Biochemist: The target is a bacterial DUF721 domain-containing protein, with this sequence: MKTLSNLLARYAHIQAPNATLKKAFIKAVEDVIEITLTTQDLDISKKTVRIKAPSVVKNEIRINQQEILKNVSEELKDSNILTAVF

The starting nanobody, numbered sequentially along its chain, is: QVQLVESGGGLVQPGGSLRLSCAASGFTFSDYSMNWYRQVPGQGLEWVTSISYSGRTKYADSVKGRFTVSRDNPKSTVSLQMNSLKPEDTGVYYCMALNRYNIYDLHWGQGTQVTVSS

Co-folded model of the target and the binder:
Amino acid sequence: MKTLSNLLARYAHIQAPNATLKKAFIKAVEDVIEITLTTQDLDISKKTVRIKAPSVVKNEIRINQQEILKNVSEELKDSNILTAVF
Amino acid sequence: QVQLVESGGGLVQPGGSLRLSCAASGFTFSDYSMNWYRQVPGQGLEWVTSISYSGRTKYADSVKGRFTVSRDNPKSTVSLQMNSLKPEDTGVYYCMALNRYNIYDLHWGQGTQVTVSS
């Protein structure tokens, strides 16, 4: 039982980072500009978020980027978790 | 059939005021953020102001303090009060509706001309 539990914990560690980061980003966008993104709208790689959205939506996120990233950093308690949004 | 119809544009002298209106139909207005954009001669499309589905407002720096956006959900309208108008405010003003739940569900009006000139 402990061995299986330890294995599951390691596996969860490997799987978690981008899903957690996507959820925090989606919440931050909803809190700041009141638009609900889905995980399918986002690609995250190497501290960079790429947004698949109409250009006016991407522009609104860009205009509010500082506040959005601040909220993500506060949610995840990591001031360097994301460095760029495209 | 979704429709957004802007009105209230016209010619006004610098320092004057205009009130734009955008009448919406064909969708559940209260689920949409409403936005004003403008096409200024020689420039691209510029965001002016937004009012979210819950009534929160944001303004471009160039219009803050001079423009006020509001919405009337029972009447399915959004309005833009423009005060202290400058020649730089000249352009075609468009309203845009964005579904809070579906970022691909957005609609544009046909625009109304605002001209600020002596």
């Amino acid at each position: 039982m402990k061995t299986l539990s330890n294995l599951l914990a390691r596996y969860a560690h490997i799987q978690a980072p981008n899903a957690t980061l996507k959820k925090a980003f989606i919440k931050a966008v909803e809190d700041v500009i009141e638009i609900t993104l889905t995980t399918q709208d986002l690609d995250i790689s190497k501290k960079t978020v790429r947004i698949k959205a109409p250009s006016v939506v991407k522009n609104e996120i860009r205009i509010n980027q500082q506040e959005i990233l601040k909220n993500v950093s506060e949610e995840l308690k990591d001031s360097n978790i994301l460095t760029a949004v495209f | 059939q979704v429709q957004l119809v802007e009105s209230g544009g016209g010619l006004v002298q610098p320092g004057g005021s205009l009130r734009l209106s955008c009448a919406a139909s064909g969708f559940t207005f209260s689920d949409y953020s409403m936005n004003w954009y403008r096409q200024v001669p020689g420039q691209g499309l510029e965001w002016v102001t937004s009012i979210s589905y819950s009534g929160r407002t944001k303004y471009a720096d160039s219009v803050k303090g001079r423009f006020t956006v509001s919405r009337d959900n029972p009447k399915s309208t959004v309005s833009l009060q423009m005060n202290s108008l400058k020649p730089e405010d000249t352009g075609v003003y468009y309203c845009m509706a964005l579904n809070r739940y579906n970022i691909y569900d957005l609609h544009w009006g046909q625009g109304t001309q605002v001209t600020v000139s002596s």

Structural biologist: Every structure and binding outcome here is a prediction, and none is a measurement.

Biochemist: What does S52K+Y101R do to the nanobody?

Structural biologist: It is predicted to strengthen binding and becomes the running best. In CDR2, Ser52 hydrogen-bonds to target Glu34. Lysine reaches further, bonding to the backbone of target Ile33 and forming a salt bridge with Glu60. Position 101 only grazes target Thr36 either way, so lysine is the likelier contributor.

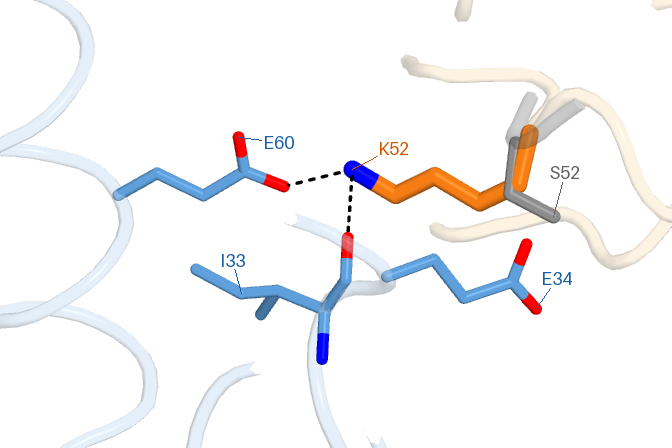
S52K beside target Ile33, Glu34 and Glu60, with the old side chain gray, the new one orange and target residues blue. Here and below, any dashes link polar atoms that lie close in one sampled model; the text counts only contacts that most of the models share.

Biochemist: And adding T57A+Y104H?

Structural biologist: The predicted effect is negative, so neither is kept. Position 57 makes no steady contact. In CDR3, Tyr104 rests on target Pro54 and bonds to the backbone of target Lys52, whereas the smaller histidine only brushes them.

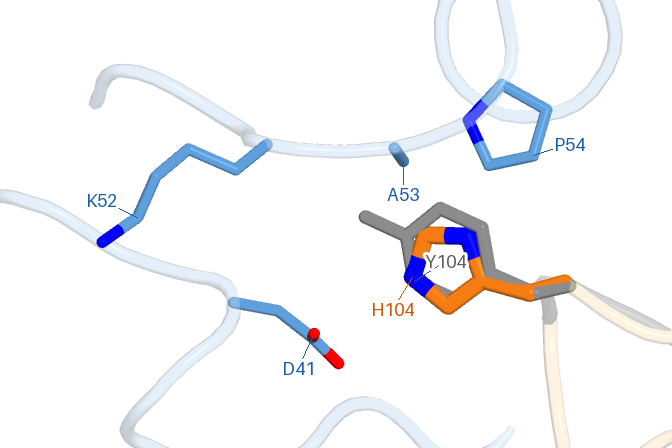
Y104H with target Asp41, Lys52, Ala53 and Pro54.

Biochemist: How about L98A+R101S, both in CDR3?

Structural biologist: Predicted binding is about unchanged, and the running best stays. Alanine gives up Leu98's packing against target Ile35 and Val57, while position 101 remains peripheral. The contacts don't explain why that loss costs so little.

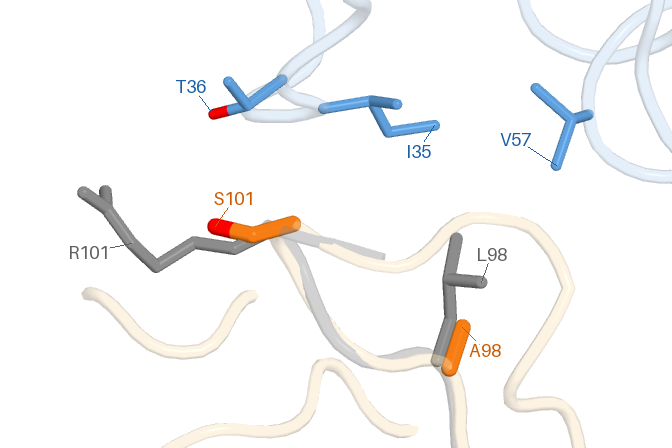
L98A+R101S with target Ile35, Thr36 and Val57.

Biochemist: What comes of R56Y+Y104E?

Structural biologist: This is expected to be a much weaker binder. Tyrosine loses Arg56's bonds to the backbone of target Asp31 and Val32, and its salt bridge with Glu34. Glu104 loses the backbone bond to target Lys52 and puts a charge against nonpolar Pro54. Either mutation could be responsible.

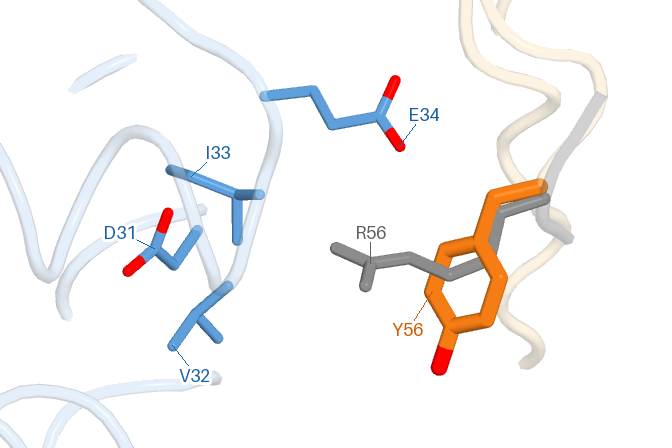
R56Y with target Asp31, Val32, Ile33 and Glu34.

Biochemist: And K58F+R100F?

Structural biologist: The pair is predicted to strengthen binding, giving a new running best. Phe58 loses lysine's bond to the backbone of target Val32 but still packs against Ile33, plausibly a better partner for a nonpolar ring. Position 100 keeps its backbone-to-backbone bond with target Thr36. Binder Arg56 loses its salt bridge, so the contacts don't readily explain the gain.

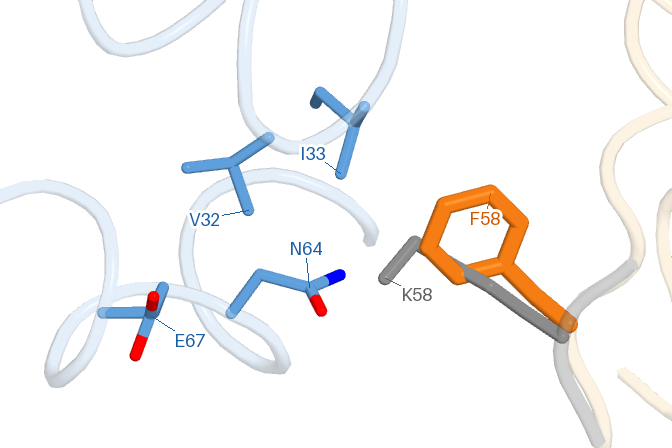
K58F with target Val32, Ile33, Asn64 and Glu67.

Biochemist: Where does S50G+R56I take that design?

Structural biologist: To weaker predicted binding, so it is dropped. Glycine removes Ser50's light touch on target Glu60 and may loosen CDR2. Isoleucine cannot make Arg56's hydrogen bonds, and binder Phe58 stops packing against target Ile33.

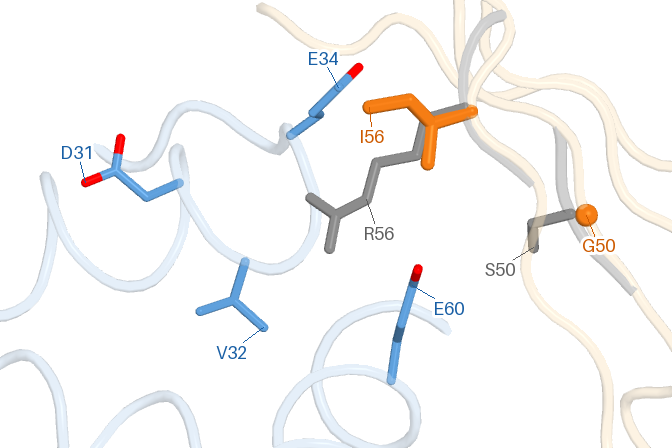
S50G+R56I with target Asp31, Val32, Glu34 and Glu60.

Biochemist: What about S33N+L106I?

Structural biologist: The predicted effect is positive, and this becomes the running best. In CDR1, Ser33 has no steady contact, but the longer asparagine hydrogen-bonds to the backbone of target Glu34. Ile106 sits against target Pro54 as leucine does. The new bond is the likely reason, though it isn't tested alone.

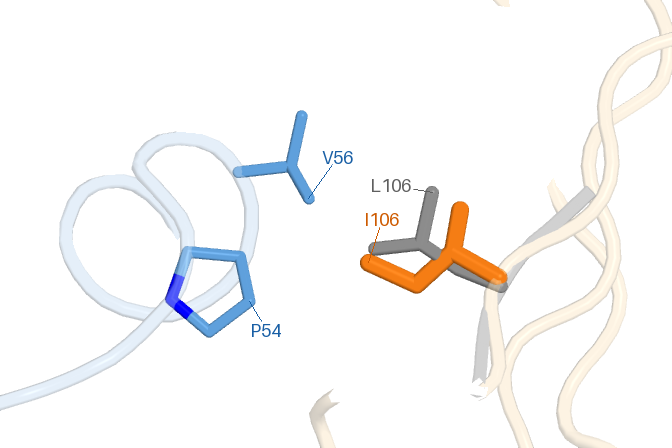
L106I with target Pro54 and Val56.

Biochemist: Suppose we add L98R+I106D?

Structural biologist: That is predicted to weaken binding sharply, and no reliable bound arrangement emerges. Both mutations put charges where nonpolar side chains meet target Ile35, Val57 and Pro54. Burying them would probably cost hydration with little in return.

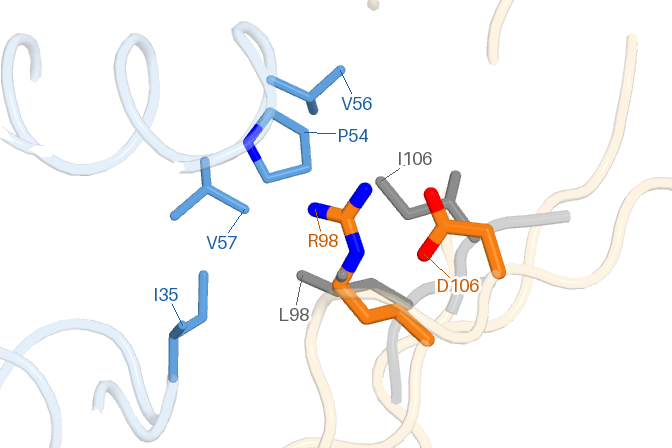
L98R+I106D with target Ile35, Pro54, Val56 and Val57.

Biochemist: And L98V+I103W?

Structural biologist: We expect a far weaker binder. Val98 falls short of target Ile35 and Val57. CDR3's Ile103 nestles among target Leu37, Ala53, Pro54 and Val57; tryptophan touches these and more, and bonds to the Thr36 backbone. Since alanine at 98 was tolerated, I suspect the large ring fits poorly despite its extra contacts.

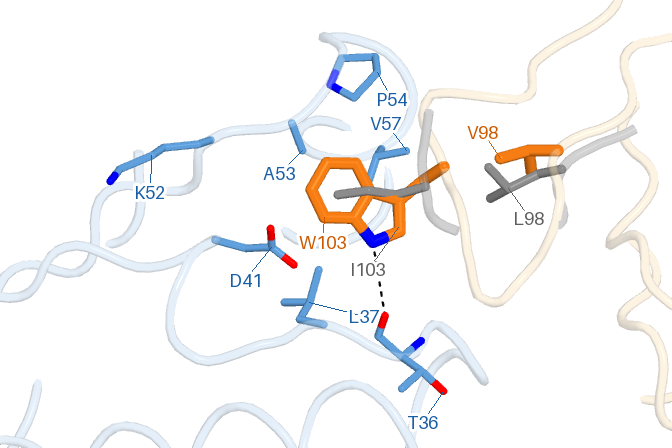
L98V+I103W with target Thr36, Leu37, Asp41, Lys52, Ala53, Pro54 and Val57.

Biochemist: What if K52S+F100R restores those starting residues?

Structural biologist: The reversal is predicted to weaken binding. Serine bonds to target Glu34 again but loses the Glu60 salt bridge and the hold on Ile33. Position 100 keeps its backbone bond, which again points toward the binder's lysine mattering.

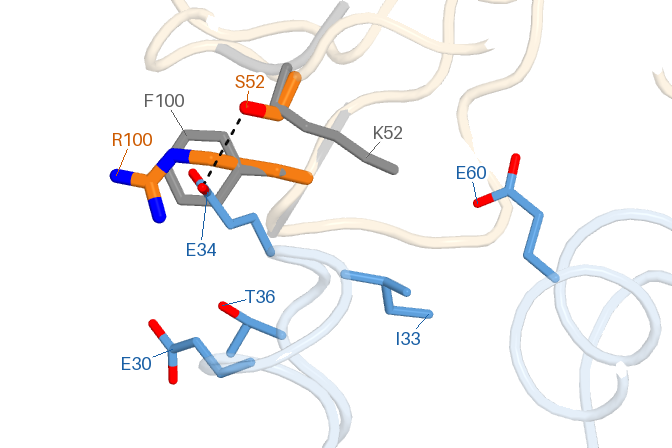
K52S+F100R with target Glu30, Ile33, Glu34, Thr36 and Glu60.

Biochemist: How does N33T+F58H fare?

Structural biologist: Its predicted effect is strongly negative. Threonine, shorter than asparagine, loses the bond to the backbone of target Glu34. Phe58 by now only skims target Val32, Ile33 and Asn64, and histidine skims just Val32. The lost bond is the more obvious suspect.

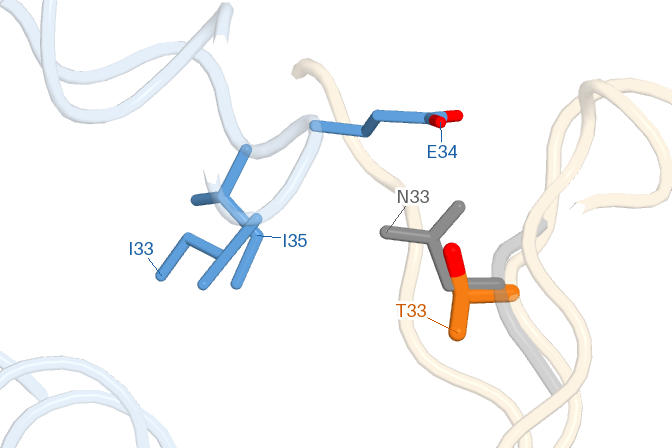
N33T with target Ile33, Glu34 and Ile35.

Biochemist: And M96L+I103W?

Structural biologist: Predicted binding is much weaker. In CDR3, Leu96 covers target Val56 as methionine does. Trp103 bonds to target Asp41 but leaves Leu37 and Val57, while binder Tyr104 loses its hold on target Lys52 and Pro54. That again suggests crowding by tryptophan.

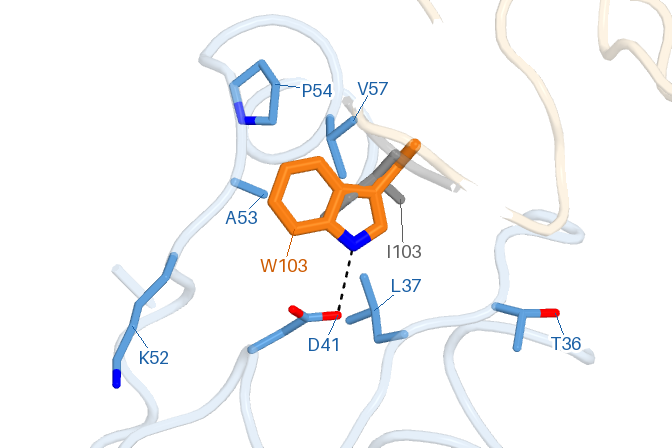
I103W with target Thr36, Leu37, Asp41, Lys52, Ala53, Pro54 and Val57.

Biochemist: What happens with N33Y+F58Y?

Structural biologist: It is expected to be a much weaker binder. Tyr33 trades the Glu34 backbone bond for packing on target Ile35, which binder Leu98 no longer holds. Tyr58 bonds to the backbone of target Val32, but binder Tyr53 and Arg56 lose contacts. The bulk at 33 may displace its neighbors.

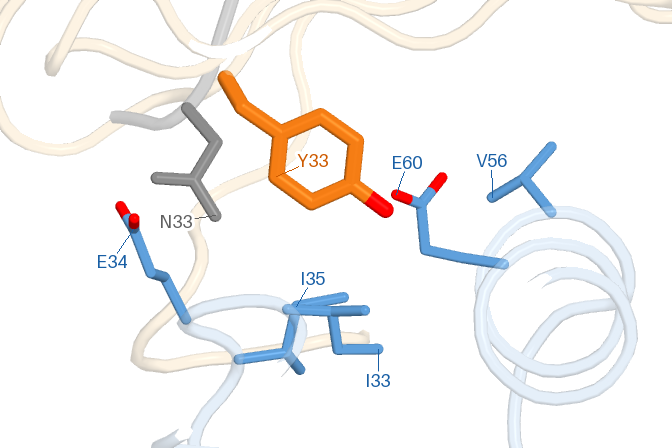
N33Y with target Ile33, Glu34, Ile35, Val56 and Glu60.

Biochemist: And L98D+R101F?

Structural biologist: The predicted effect is severely negative, with no trustworthy placement on the target. Arg101 only grazes target Thr36, so I suspect the aspartate, whose charge would face nonpolar Ile35 and Val57.

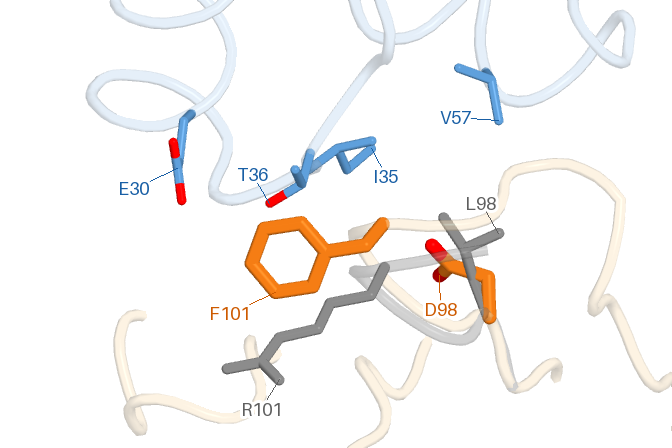
L98D+R101F laid onto the earlier design's pose, with target Glu30, Ile35, Thr36 and Val57.

Biochemist: What about R56L+Y104M?

Structural biologist: Predicted binding holds about level, and the running best stays. Leu56 packs against target Glu34, and Met104 still covers Pro54. The hydrogen bonds from Arg56 and Tyr104 disappear, so they seem dispensable when packing stands in, and cannot alone explain the earlier losses.

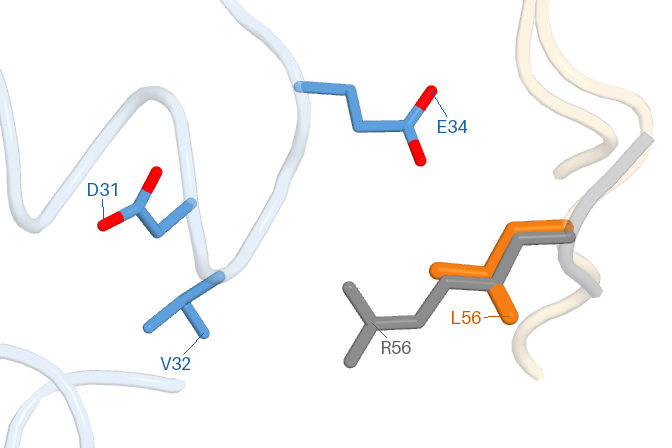
R56L with target Asp31, Val32 and Glu34.

Biochemist: How does F58Y+L98F compare?

Structural biologist: It is predicted to weaken binding. Tyr58 again bonds to the backbone of target Val32, and Phe98 packs against Ile35 and Val57 like leucine. Those contacts don't account for the decline.

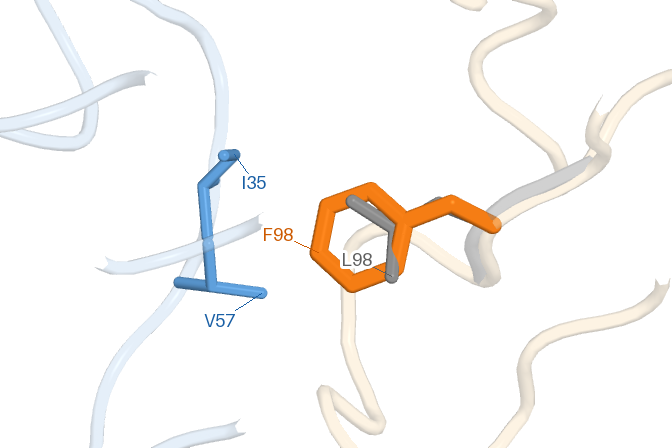
L98F with target Ile35 and Val57.

Biochemist: And N33L+Y104H?

Structural biologist: Expect a weaker binder. Leu33 abandons the Glu34 backbone for target Val56, and His104 leaves target Lys52 and Pro54 to bond with Asp41. The binder's framework gains contacts around target Val56 while CDR2 loses several with Glu34, suggesting the nanobody shifts.

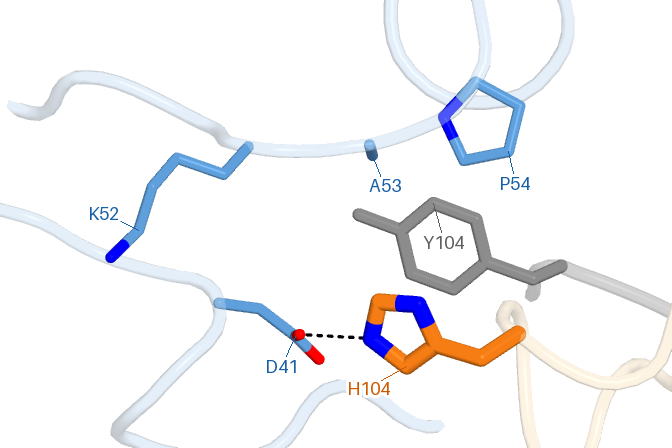
Y104H with target Asp41, Lys52, Ala53 and Pro54.

Biochemist: What does Y53H+F100Y do?

Structural biologist: The predicted effect is neutral, so neither is adopted. In CDR2, His53 keeps tyrosine's packing on target Glu34 and adds a hydrogen bond. Tyr100 preserves the backbone bond to target Thr36, which needs no particular side chain.

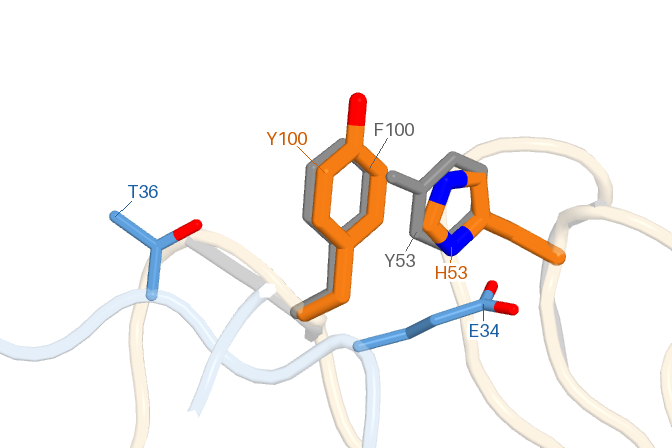
Y53H+F100Y with target Glu34 and Thr36.

Biochemist: Which design is best overall?

Structural biologist: The one carrying S33N+S52K+K58F+R100F+Y101R+L106I. It has a confidently modelled interface and is expected to be a far stronger binder than the start. Its sequence is: QVQLVESGGGLVQPGGSLRLSCAASGFTFSDYNMNWYRQVPGQGLEWVTSIKYSGRTFYADSVKGRFTVSRDNPKSTVSLQMNSLKPEDTGVYYCMALNFRNIYDIHWGQGTQVTVSS

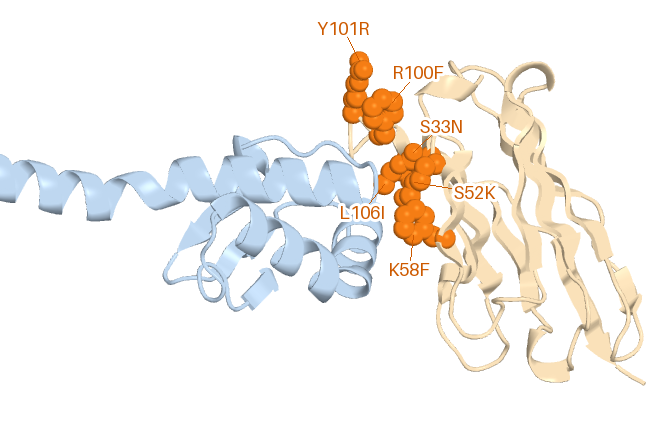
The final complex, with the target pale blue, the binder pale orange and side chains that differ from the start as orange spheres.

Biochemist: So what does this target want from a binder?

Structural biologist: The predictions favor polar contacts along the target's stretch from Asp31 to Thr36. Binder Asn33 and Lys52 bond to its backbone, with the lysine also reaching Glu60. Tyr53 and Ser54 engage target Glu34, and the backbone at binder position 100 pairs with Thr36.

They also favor nonpolar cover nearby: binder Ile103 among target Leu37, Ala53, Pro54 and Val57; Leu98 on Ile35 and Val57; and Tyr104 and Ile106 on Pro54. Binder Met96 and framework Tyr37 and Trp108 cover target Val56, while Trp47 meets Ile63. Phenylalanine is preferred at binder position 58, and there is some latitude at 53, 56, 100 and 101.

They disfavor charges at binder positions 98, 104 and 106, histidine at 104, tryptophan at 103 and replacing Asn33. Because the mutations come in pairs, these individual preferences remain inferences.